# A Designed Nanobody Against the Homolog to Phage PhiH1 Repressor Protein

Our target is the homolog to phage PhiH1 repressor protein from Halobacterium hubeiense.

Target sequence: MAERVPWLRPVDYDILEWLSRHDDVEEGFRVTPSTISANLDYHSRYISERTKKLAKAGFLYRLDGPKYRLTDLGRKLLDSNLSEDDVPPEPSPDSE

Starting nanobody: EVQLVESGGGLVQAGGSLRLSCVASGINSNLLAAAWYRQPPGNERDWVATINGDNIYYADSVKGRFTVSRDNAKNTLYLQMNSLEPEDTATYYCWDANSVIWGQGTLVTVSS

Backbone model:
Amino acid sequence: MAERVPWLRPVDYDILEWLSRHDDVEEGFRVTPSTISANLDYHSRYISERTKKLAKAGFLYRLDGPKYRLTDLGRKLLDSNLSEDDVPPEPSPDSE
Amino acid sequence: EVQLVESGGGLVQAGGSLRLSCVASGINSNLLAAAWYRQPPGNERDWVATINGDNIYYADSVKGRFTVSRDNAKNTLYLQMNSLEPEDTATYYCWDANSVIWGQGTLVTVSS
């Protein structure tokens, strides 16, 4: 990859790659964390936490409640097309 | 061409308020997933807030004092900053996830 995002975890790449494989088939494709969890070998709560952080950083859109799909930033990451200046700093966790 | 232009920065006394604007132009600059970041002098760029669809997220340091809003008709993102503190002094940047671009920044200086 041209640039790594140091705060991303393996689960984040799995989420992004899974979404990438499905959004090429259908424009406007978007899924819940439950659907992602059902297709990946990760706990649903963990998927929910990671998708939220990815959305805060702009790798995912969060639409129609808790539904997610890739942004162009997410696609650039998967295509190894992020430059150093494109890498967003890690968003802080919510205090909720 | 895709551009983000921030404005509204300036010098303000502690306790004061400012409203920043970020006007997006060009294809795919809909600000549906967009953020405000800030870079204090001599420091790293820090996350301030994100608006993503109907969801708005804030850093703890600004929660309750800053408000993000979006005007889709004007393709403009706003940051209303109230109860400003000297620690809020920074260059504020708008960022758009769809076009993957940063604005040039607008300087906010909060004097004690």
């Amino acid at each position: 990859m041209a640039e790594r995002v140091p705060w991303l975890r393996p689960v984040d790449y799995d989420i992004l790659e899974w979404l990438s494989r499905h959004d090429d088939v259908e424009e406007g494709f978007r899924v819940t964390p439950s659907t992602i969890s059902a297709n990946l070998d990760y706990h649903s709560r963990y998927i929910s936490e990671r998708t939220k952080k990815l959305a805060k950083a702009g790798f995912l859109y969060r639409l129609d409640g808790p539904k997610y799909r890739l942004t162009d930033l997410g696609r650039k990451l998967l295509d190894s097309n992020l430059s150093e200046d494109d890498v967003p700093p890690e968003p802080s966790p919510d205090s909720e | 061409e895709v551009q983000l232009v921030e404005s509204g920065g300036g010098l303000v006394q502690a306790g004061g308020s400012l409203r920043l604007s970020c006007v997006a132009s060009g294809i795919n600059s809909n600000l549906l997933a967009a953020a405000w970041y800030r870079q204090p002098p001599g420091n790293e760029r820090d996350w301030v807030a994100t608006i993503n669809g109907d969801n708005i997220y804030y850093a703890d340091s600004v929660k309750g004092r800053f408000t993000v809003s979006r005007d889709n008709a004007k393709n403009t993102l706003y940051l209303q900053m109230n109860s400003l503190e000297p620690e809020d002094t920074a260059t504020y940047y708008c960022w758009d996830a769809n076009s993957v671009i940063w604005g040039q920044g607008t300087l906010v200086t909060v004097s004690s």

The complexes are models and the binding effects are predictions scored from those modelled interfaces; nothing here is measured, and whether any design really binds is unknown.

## Round 1: Thr50Ser + Gly53Arg + Asn98Tyr

We begin with two changes in CDR2 and one in CDR3. In the starting design, the Thr50 side chain hydrogen-bonds to the backbone of the target's Lys56 and packs against that residue. Gly53 only grazes the target's Arg62 and Leu63, while Asn98 hydrogen-bonds to its Tyr61.

Predicted binding is far weaker, so the start remains the running best. The model finds no placement it trusts, which leaves the new contacts unreadable. One likely contributor is charge: Arg53 would bring a second positive group close to the target's Arg62.

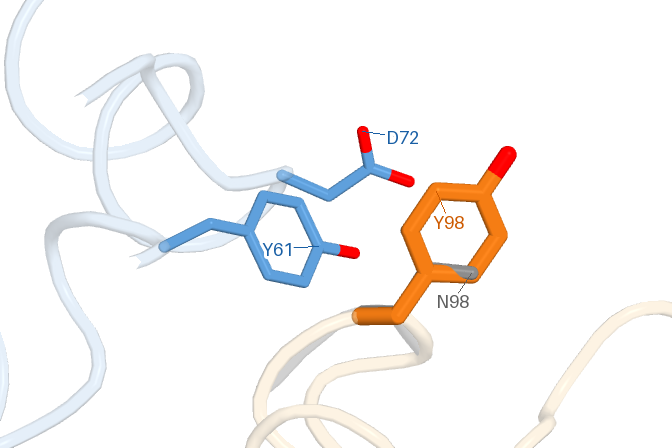
Asn98Tyr laid onto the earlier design's pose, with the old side chain in gray, the new one in orange and target residues Tyr61 and Asp72 in blue. Each close-up shows one of several predicted models, with close polar atoms joined by dashes; some don't hold up in repeat predictions, and the text doesn't count them.

## Round 2: Thr50Trp + Asn52Trp + Asn55Trp

Now three CDR2 positions become tryptophan. Thr50 holds Lys56 as before. The Asn52 side chain hydrogen-bonds to the target backbone at Ala55, Leu60 and Arg62, and packs on Tyr61 and Arg62. Asn55 packs on Arg62.

The triple change scores far below the running best, which stays put. Again no reliable interface emerges. Three bulky side chains replacing three small polar ones probably crowd this surface, though we can't say which matters most.

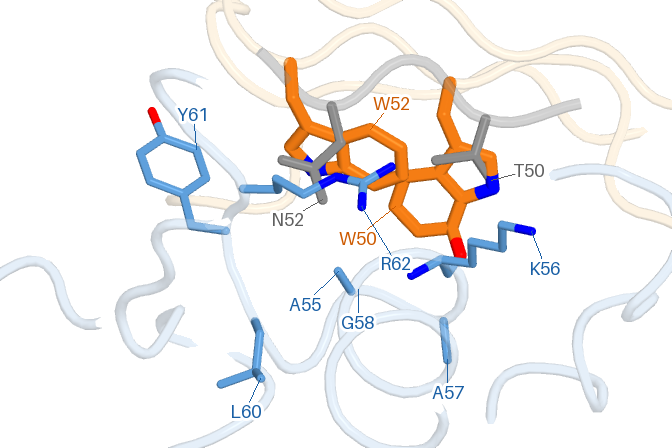
Asn52Trp and Thr50Trp beside target residues Ala55, Lys56, Ala57, Gly58, Leu60, Tyr61 and Arg62.

## Round 3: Asn52Asp + Tyr57Leu + Val100Pro

Asn52 is the CDR2 residue we just met, with its three backbone hydrogen bonds. Tyr57, also in CDR2, packs on the target's Lys52 and Lys56 and hydrogen-bonds to Arg62. Val100, in CDR3, packs on Asp72, Leu73, Lys76 and Asp86.

Predicted affinity falls sharply, and the running best is kept. The modelled complex is too uncertain to show what replaces those contacts. Leu57 has no polar group to offer Arg62, which may be part of the loss, but the three changes can't be separated.

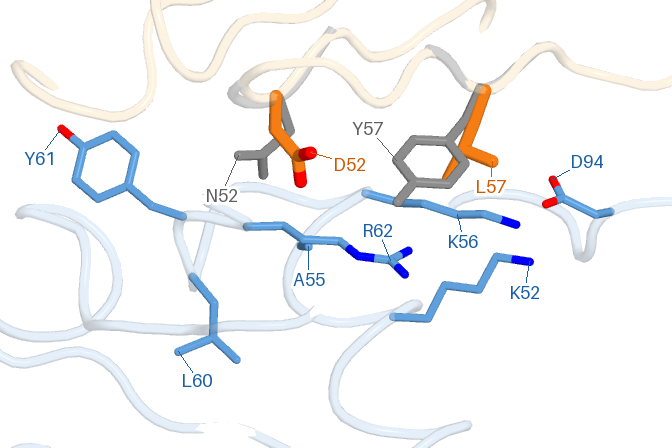
Asn52Asp and Tyr57Leu laid onto the earlier design's pose, near target residues Lys52, Ala55, Lys56, Leu60, Tyr61, Arg62 and Asp94.

## Round 4: Trp95Leu

Here is a single change in CDR3. Trp95 packs on the target's Ala57, Gly58 and Leu73.

This one is predicted to bind better, and Leu95 is carried forward in the new running best. Leu95 leaves the old trio and packs on Pro88 instead. Framework residues Tyr37 and Trp102 also gain packing on Pro88, while the Trp102 side chain moves its hydrogen bond from the backbone of Asp85 to that of Asp86. Val100 gives up Asp86. A smaller hydrophobic side chain may let the binder settle nearer Pro88, though the contact list alone doesn't prove it.

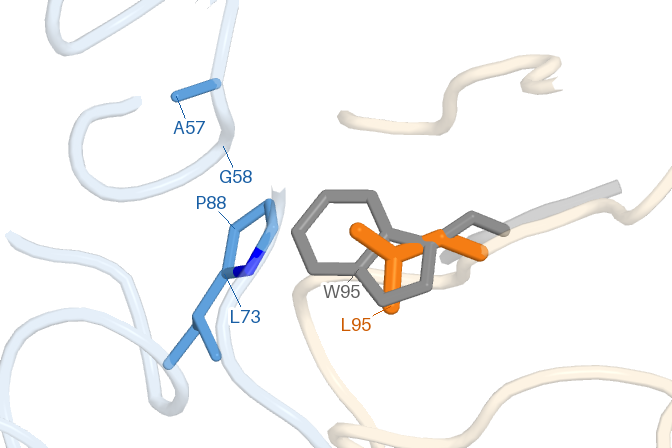
Trp95Leu with target residues Ala57, Gly58, Leu73 and Pro88.

## Round 5: Leu32Tyr + Asn55Thr + Val100Tyr

One change falls in each CDR. Leu32, in CDR1, packs on the target's Tyr61 and Leu63. The Asn55 side chain now hydrogen-bonds to the backbone of Arg62 and packs there too. Val100 packs on Asp72, Leu73 and Lys76.

Predicted binding is much reduced, and the running best holds. The model gives no dependable view of the new side chains. Tyr100 is far larger than valine, so a poor fit in CDR3 is a reasonable suspicion, not a proven cause.

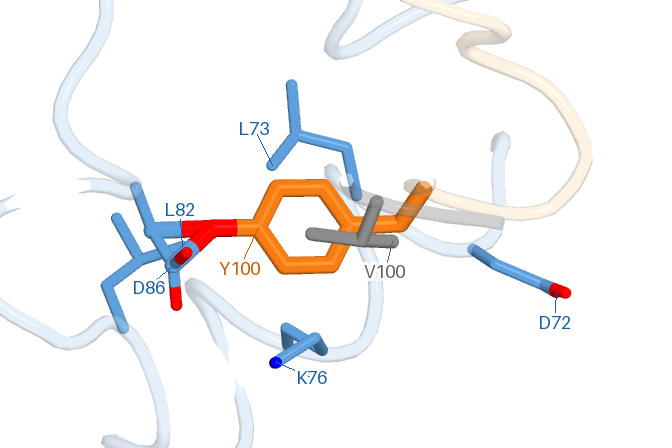
Val100Tyr with target residues Asp72, Leu73, Lys76, Leu82 and Asp86.

## Round 6: Asn52Ser + Ala97Lys + Asn98His

Asn52 still makes its three hydrogen bonds to the target backbone. In CDR3, Ala97 packs on Gly58, Thr71 and Leu73, and its own backbone hydrogen-bonds with the backbone of Leu73. Its neighbour Asn98 hydrogen-bonds to Tyr61.

The combination is predicted to bind far worse, so nothing carries forward. No trustworthy pose survives to inspect. Lys97 puts a long, charged side chain where a small nonpolar one sat close to the target, a plausible source of trouble.

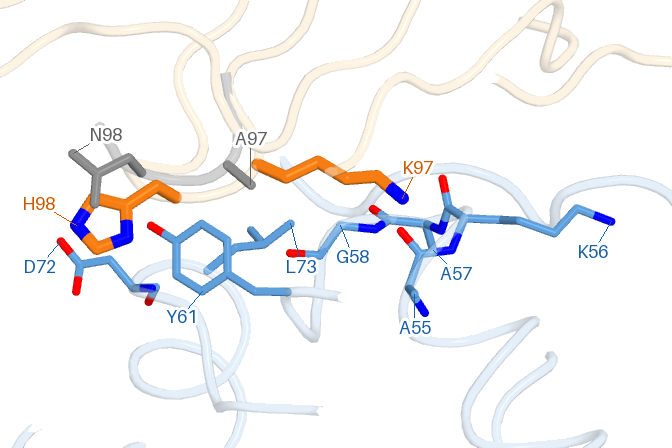
Ala97Lys and Asn98His laid onto the earlier design's pose, near target residues Ala55, Lys56, Ala57, Gly58, Tyr61, Asp72 and Leu73.

## Round 7: Leu32Glu + Gly53Ile + Asn55Trp

Leu32 packs on Tyr61 and Leu63; Gly53 only skims Arg62 and Leu63; Asn55 sits on Arg62 with its hydrogen bond to the backbone there.

Predicted affinity rises. All three changes join Leu95 in the new running best. Glu32 merely grazes Tyr61, but Ile53 now packs on Tyr61 and Leu63, the same pair Leu32 used to cover. Trp55 spreads over Lys52, Ala55, Lys56 and Arg62, while Tyr57 loses its hydrogen bond to Arg62. The added hydrophobic and aromatic surface in CDR2 likely helps, though the three changes share the credit.

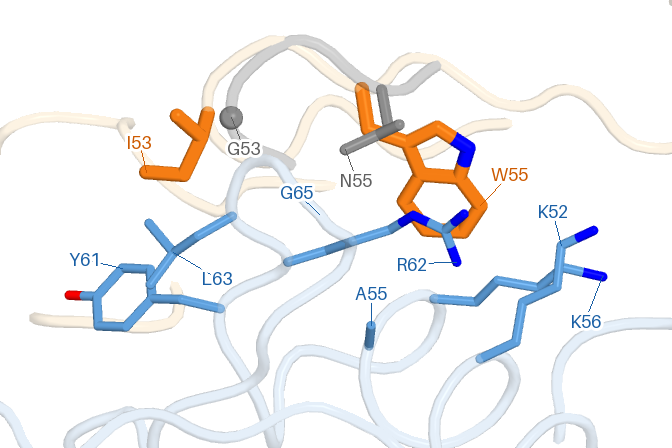
Asn55Trp and Gly53Ile with target residues Lys52, Ala55, Lys56, Tyr61, Arg62, Leu63 and Gly65.

## Round 8: Glu32Asp + Asn52Trp + Val100Ile

Glu32 makes only slight contact with Tyr61. Asn52 keeps its hydrogen bonds to the backbone of Ala55, Leu60 and Arg62, and Val100 packs on Asp72, Leu73 and Lys76.

The variant scores far below the running best, which is retained. Its interface can't be modelled with confidence. Trp52 is much bulkier than asparagine and may not fit so close to the target, but its two companions could contribute.

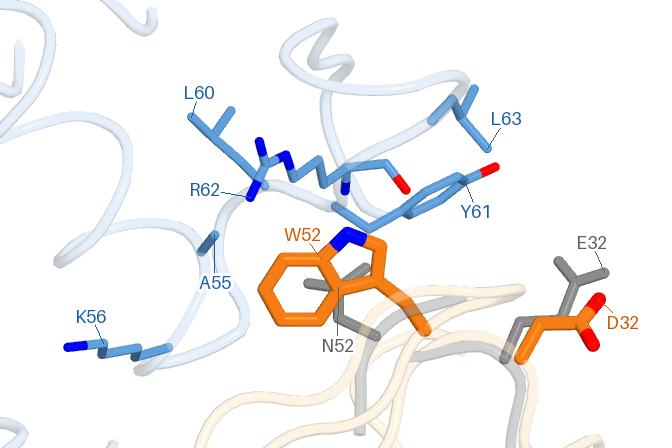
Asn52Trp and Glu32Asp with target residues Ala55, Lys56, Leu60, Tyr61, Arg62 and Leu63.

## Round 9: Asn52Glu + Ile53Met + Tyr57Asn

All three changes lie in CDR2. Asn52 has its familiar backbone hydrogen bonds, and Ile53 packs on Tyr61 and Leu63. Tyr57 packs on Lys52, Lys56 and Asp94, and hydrogen-bonds to Asp94.

Predicted binding is far weaker; the running best doesn't move. The new contacts stay unresolved. Asn57 is smaller than tyrosine and may cover less of the two lysines, which is only one possible reason among three changes.

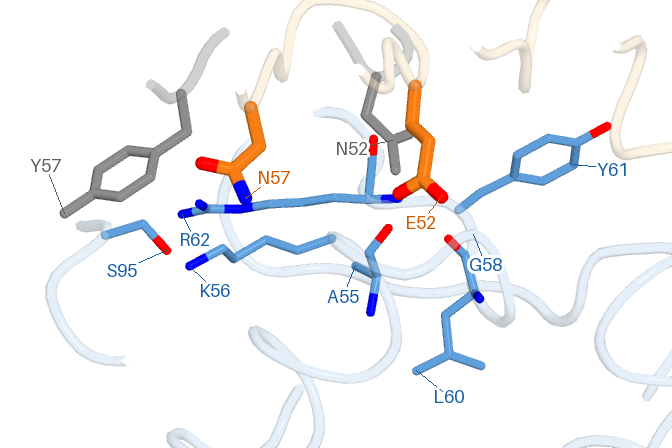
Asn52Glu and Tyr57Asn with target residues Ala55, Lys56, Gly58, Leu60, Tyr61, Arg62 and Ser95.

## Round 10: Asn52Val

This time position 52 changes alone. Asn52 packs on Tyr61 and Arg62, and its side chain hydrogen-bonds to the backbone of Ala55, Leu60 and Arg62.

Predicted affinity drops steeply, and Asn52 stays in the running best. The model no longer commits to a binding arrangement. With no partner change to blame, the loss belongs to this substitution: valine's nonpolar side chain can't make those hydrogen bonds, which probably explains much of it.

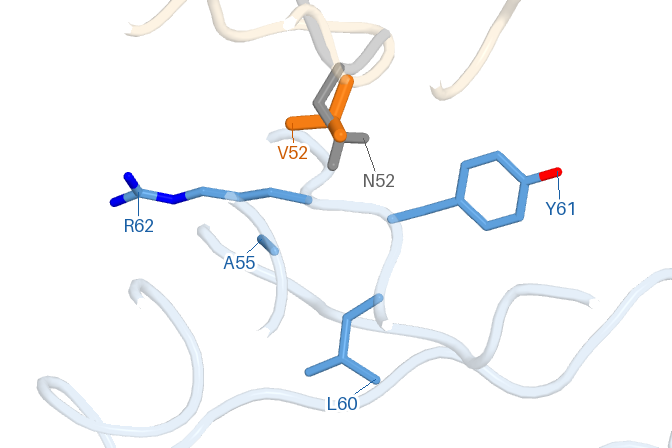
Asn52Val with target residues Ala55, Leu60, Tyr61 and Arg62.

## Round 11: Tyr57His + Ala59Ser + Val100Phe

Tyr57 packs on Lys52, Lys56 and Asp94, with a hydrogen bond to Asp94. Ala59, in CDR2, just brushes Ser92. Val100 packs on Asp72, Leu73 and Lys76.

The set is predicted to bind much worse, so the running best survives intact. The binder now sits differently on the target: His57 packs on Gly58 and Leu73, Ser59 has no lasting contact, and Phe100 lands on Glu27, Gly28 and Arg69. Phe100's extra bulk may disfavor the original fit, but the changes aren't separated.

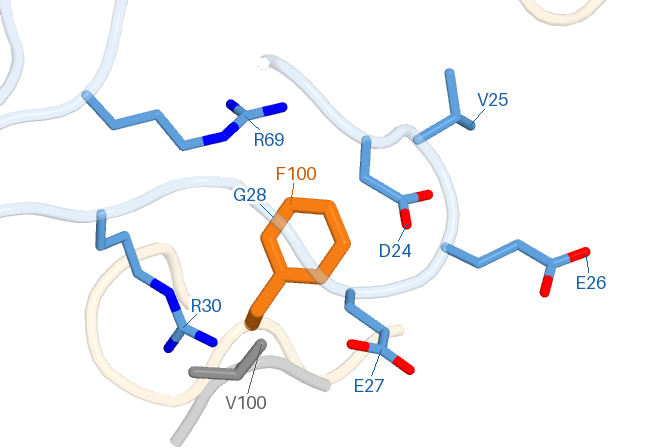
Val100Phe, with the old binder laid onto the new pose, near target residues Asp24, Val25, Glu26, Glu27, Gly28, Arg30 and Arg69.

## Round 12: Ile53Phe + Trp55Gln + Ala97Gln

Ile53 packs on Tyr61 and Leu63, and Trp55 on Lys52, Ala55, Lys56 and Arg62. Ala97 packs on Gly58, Thr71 and Leu73, and shares a backbone hydrogen bond with Leu73.

Predicted binding is heavily reduced, and the running best remains. Phe53 keeps both of its partners, but Gln55 retains only Arg62 and Gln97 only Gly58, with the Leu73 hydrogen bond gone. Arg45 loses Pro89, Leu95 loses Pro88, and Val100 trades Asp72 for Asp86. Gln55 lacks tryptophan's broad aromatic surface, a likely part of the shortfall.

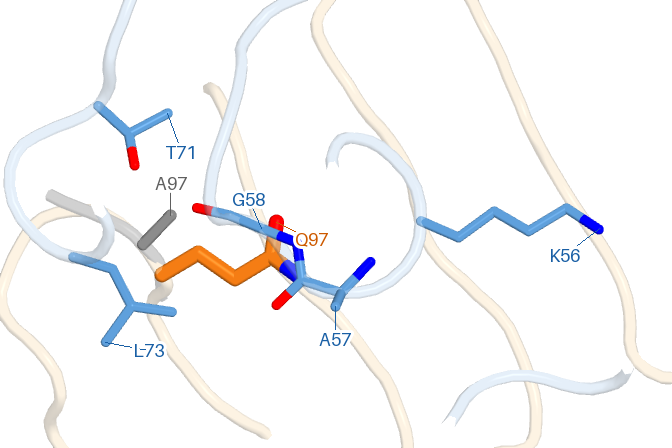
Ala97Gln with target residues Lys56, Ala57, Gly58, Thr71 and Leu73.

## Round 13: Thr50Ile + Tyr57Leu + Leu95Pro

The Thr50 side chain hydrogen-bonds to the backbone of Lys56. Tyr57 covers Lys52, Lys56 and Asp94, and Leu95 packs on Pro88.

This trio scores far below the running best and is dropped. There is no dependable interface to read. Ile50 can't make threonine's side-chain hydrogen bond, a probable cost, though the other two changes may matter as much.

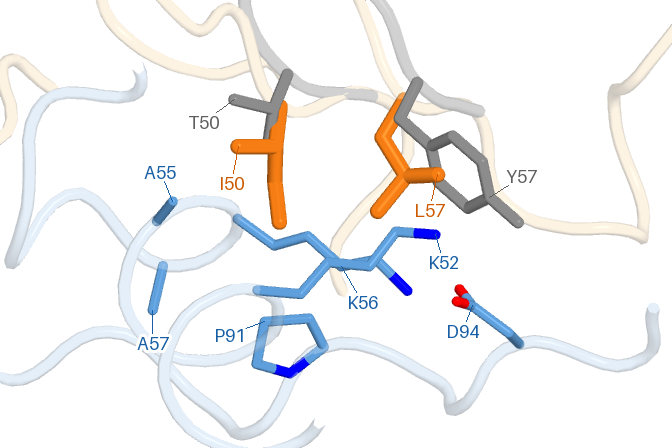
Tyr57Leu and Thr50Ile laid onto the earlier design's pose, near target residues Lys52, Ala55, Lys56, Ala57, Pro91 and Asp94.

## Round 14: Ala33Val + Asn52Ser + Tyr57Asp

Ala33, in CDR1, packs on Tyr61. Asn52 has its three backbone hydrogen bonds, and Tyr57 packs on Lys52, Lys56 and Asp94 while hydrogen-bonding to Asp94.

Predicted binding is improved, and all three changes enter the new running best. Val33 adds Thr71 to its packing. Ser52 keeps only Arg62, including the hydrogen bond to its backbone. Asp57 forms salt bridges with Lys52 and Lys56, despite lying near the like-charged Asp94. Glu32 now packs on and hydrogen-bonds to Tyr61, and Trp47's side chain gains a hydrogen bond to the Lys56 backbone; Trp47 loses Ser92 and Trp55 loses Lys56. Opposite charges at position 57 are a likely benefit, but the gain belongs to the set.

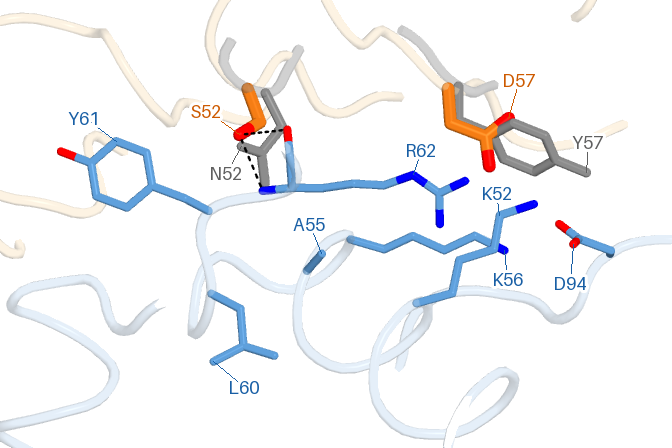
Tyr57Asp and Asn52Ser with target residues Lys52, Ala55, Lys56, Leu60, Tyr61, Arg62 and Asp94.

## Round 15: Ser52Thr + Asp57Pro + Asn98Ala

Ser52 packs on Arg62 and hydrogen-bonds to its backbone. Asp57 holds its two lysines. Asn98 packs on Tyr61 and Asp72, and its side chain hydrogen-bonds to Tyr61 and to the backbone of Asp72.

Predicted affinity falls a long way, leaving the running best as it is. Thr52 keeps the hydrogen bond but not the packing. Pro57 packs only on Lys56, and Ala98 scarcely meets Asp72. Glu32 loses Tyr61 and Trp47 its hydrogen bond, although Trp55 regains Lys56. Losing the negative charge at 57 and the polar group at 98 plausibly hurts, in shares we can't assign.

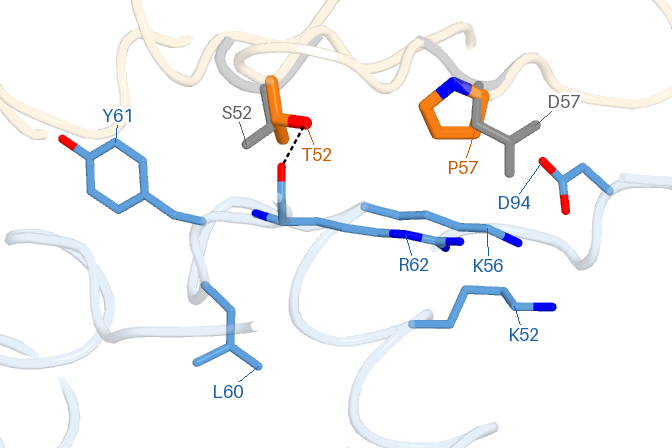
Ser52Thr and Asp57Pro with target residues Lys52, Lys56, Leu60, Tyr61, Arg62 and Asp94.

## Round 16: Ser52Trp + Trp55Tyr + Asn98Leu

Ser52 contacts Arg62 as just described, Trp55 packs on Lys52, Ala55 and Arg62, and Asn98 hydrogen-bonds to Tyr61 and the Asp72 backbone.

The variant is predicted to bind far worse, and the running best is unchanged. The modelled pose is too doubtful to interpret. Leu98 can't replace asparagine's side-chain hydrogen bonds, one likely weakness in a mixed set.

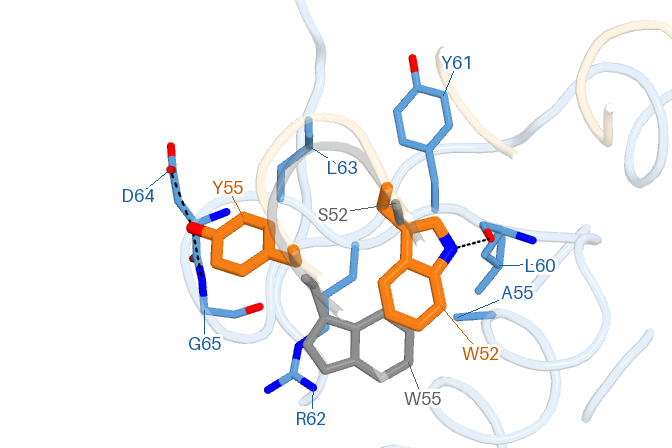
Trp55Tyr and Ser52Trp with target residues Ala55, Leu60, Tyr61, Arg62, Leu63, Asp64 and Gly65.

## Round 17: Ala59Ser + Leu95Met + Val100Tyr

Ala59 barely reaches Ser92, Leu95 packs on Pro88, and Val100 packs on Asp72, Leu73 and Lys76.

Predicted binding is far weaker, and the running best stands. No credible set of new contacts appears. Tyrosine's size at position 100 is again a reasonable suspect, without being isolated.

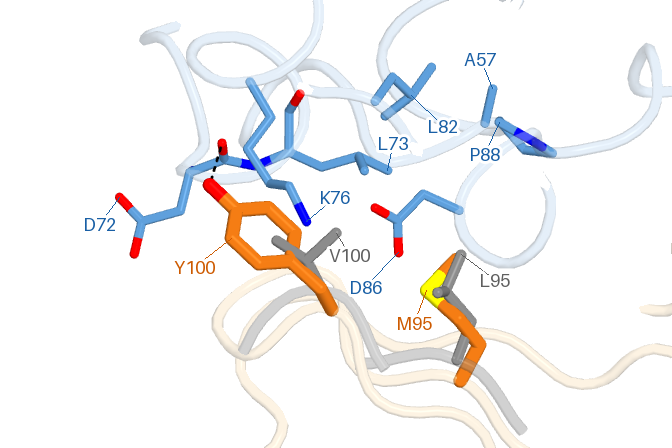
Val100Tyr and Leu95Met with target residues Ala57, Asp72, Leu73, Lys76, Leu82, Asp86 and Pro88.

## The overall best

The best design is the one from Round 14, carrying Leu32Glu, Ala33Val, Asn52Ser, Gly53Ile, Asn55Trp, Tyr57Asp and Trp95Leu. It is predicted to bind far better than the start, with a confidently modelled interface.

Final sequence: EVQLVESGGGLVQAGGSLRLSCVASGINSNLEVAAWYRQPPGNERDWVATISIDWIDYADSVKGRFTVSRDNAKNTLYLQMNSLEPEDTATYYCLDANSVIWGQGTLVTVSS

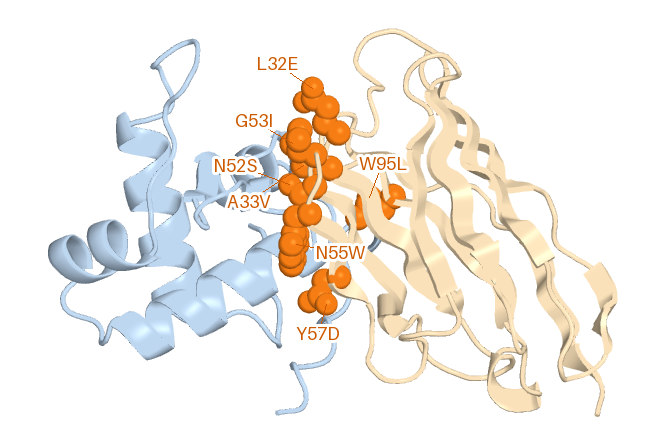
The whole final complex, with the target in pale blue, the binder in pale orange and the side chains that differ from the start as orange spheres.

## What this target wants from a binder

The predictions favor a CDR2 that mixes polar, charged and hydrophobic side chains. Position 52 favors a small polar residue that reaches the Arg62 backbone: valine alone is strongly disfavored, and serine appears in both a failed set and a successful one. Thr50 supports the Lys56 backbone, and no replacement tried there succeeds. Isoleucine at 53 and tryptophan at 55 suit the surface around Tyr61, Leu63 and Arg62, while aspartate at 57 answers Lys52 and Lys56. These arrive in groups, so their separate worth is uncertain.

In CDR1, glutamate at 32 and valine at 33 both meet Tyr61, again with shared credit. In CDR3, leucine at 95 has the clearest support, since it improves the prediction alone. The predictions also favor keeping small Ala97 close to Gly58, polar Asn98 at Tyr61 and Asp72, and compact Val100 against Leu73; every set that alters them does worse, though none tests them singly.

What to avoid, on this evidence, is bulk at 52 or 100, a long side chain at 97, and loss of hydrogen-bonding groups at 50, 52 or 98. Framework residues Tyr37, Trp47, Asp60 and Trp102 also touch the target, but they're never varied, so their importance remains untested.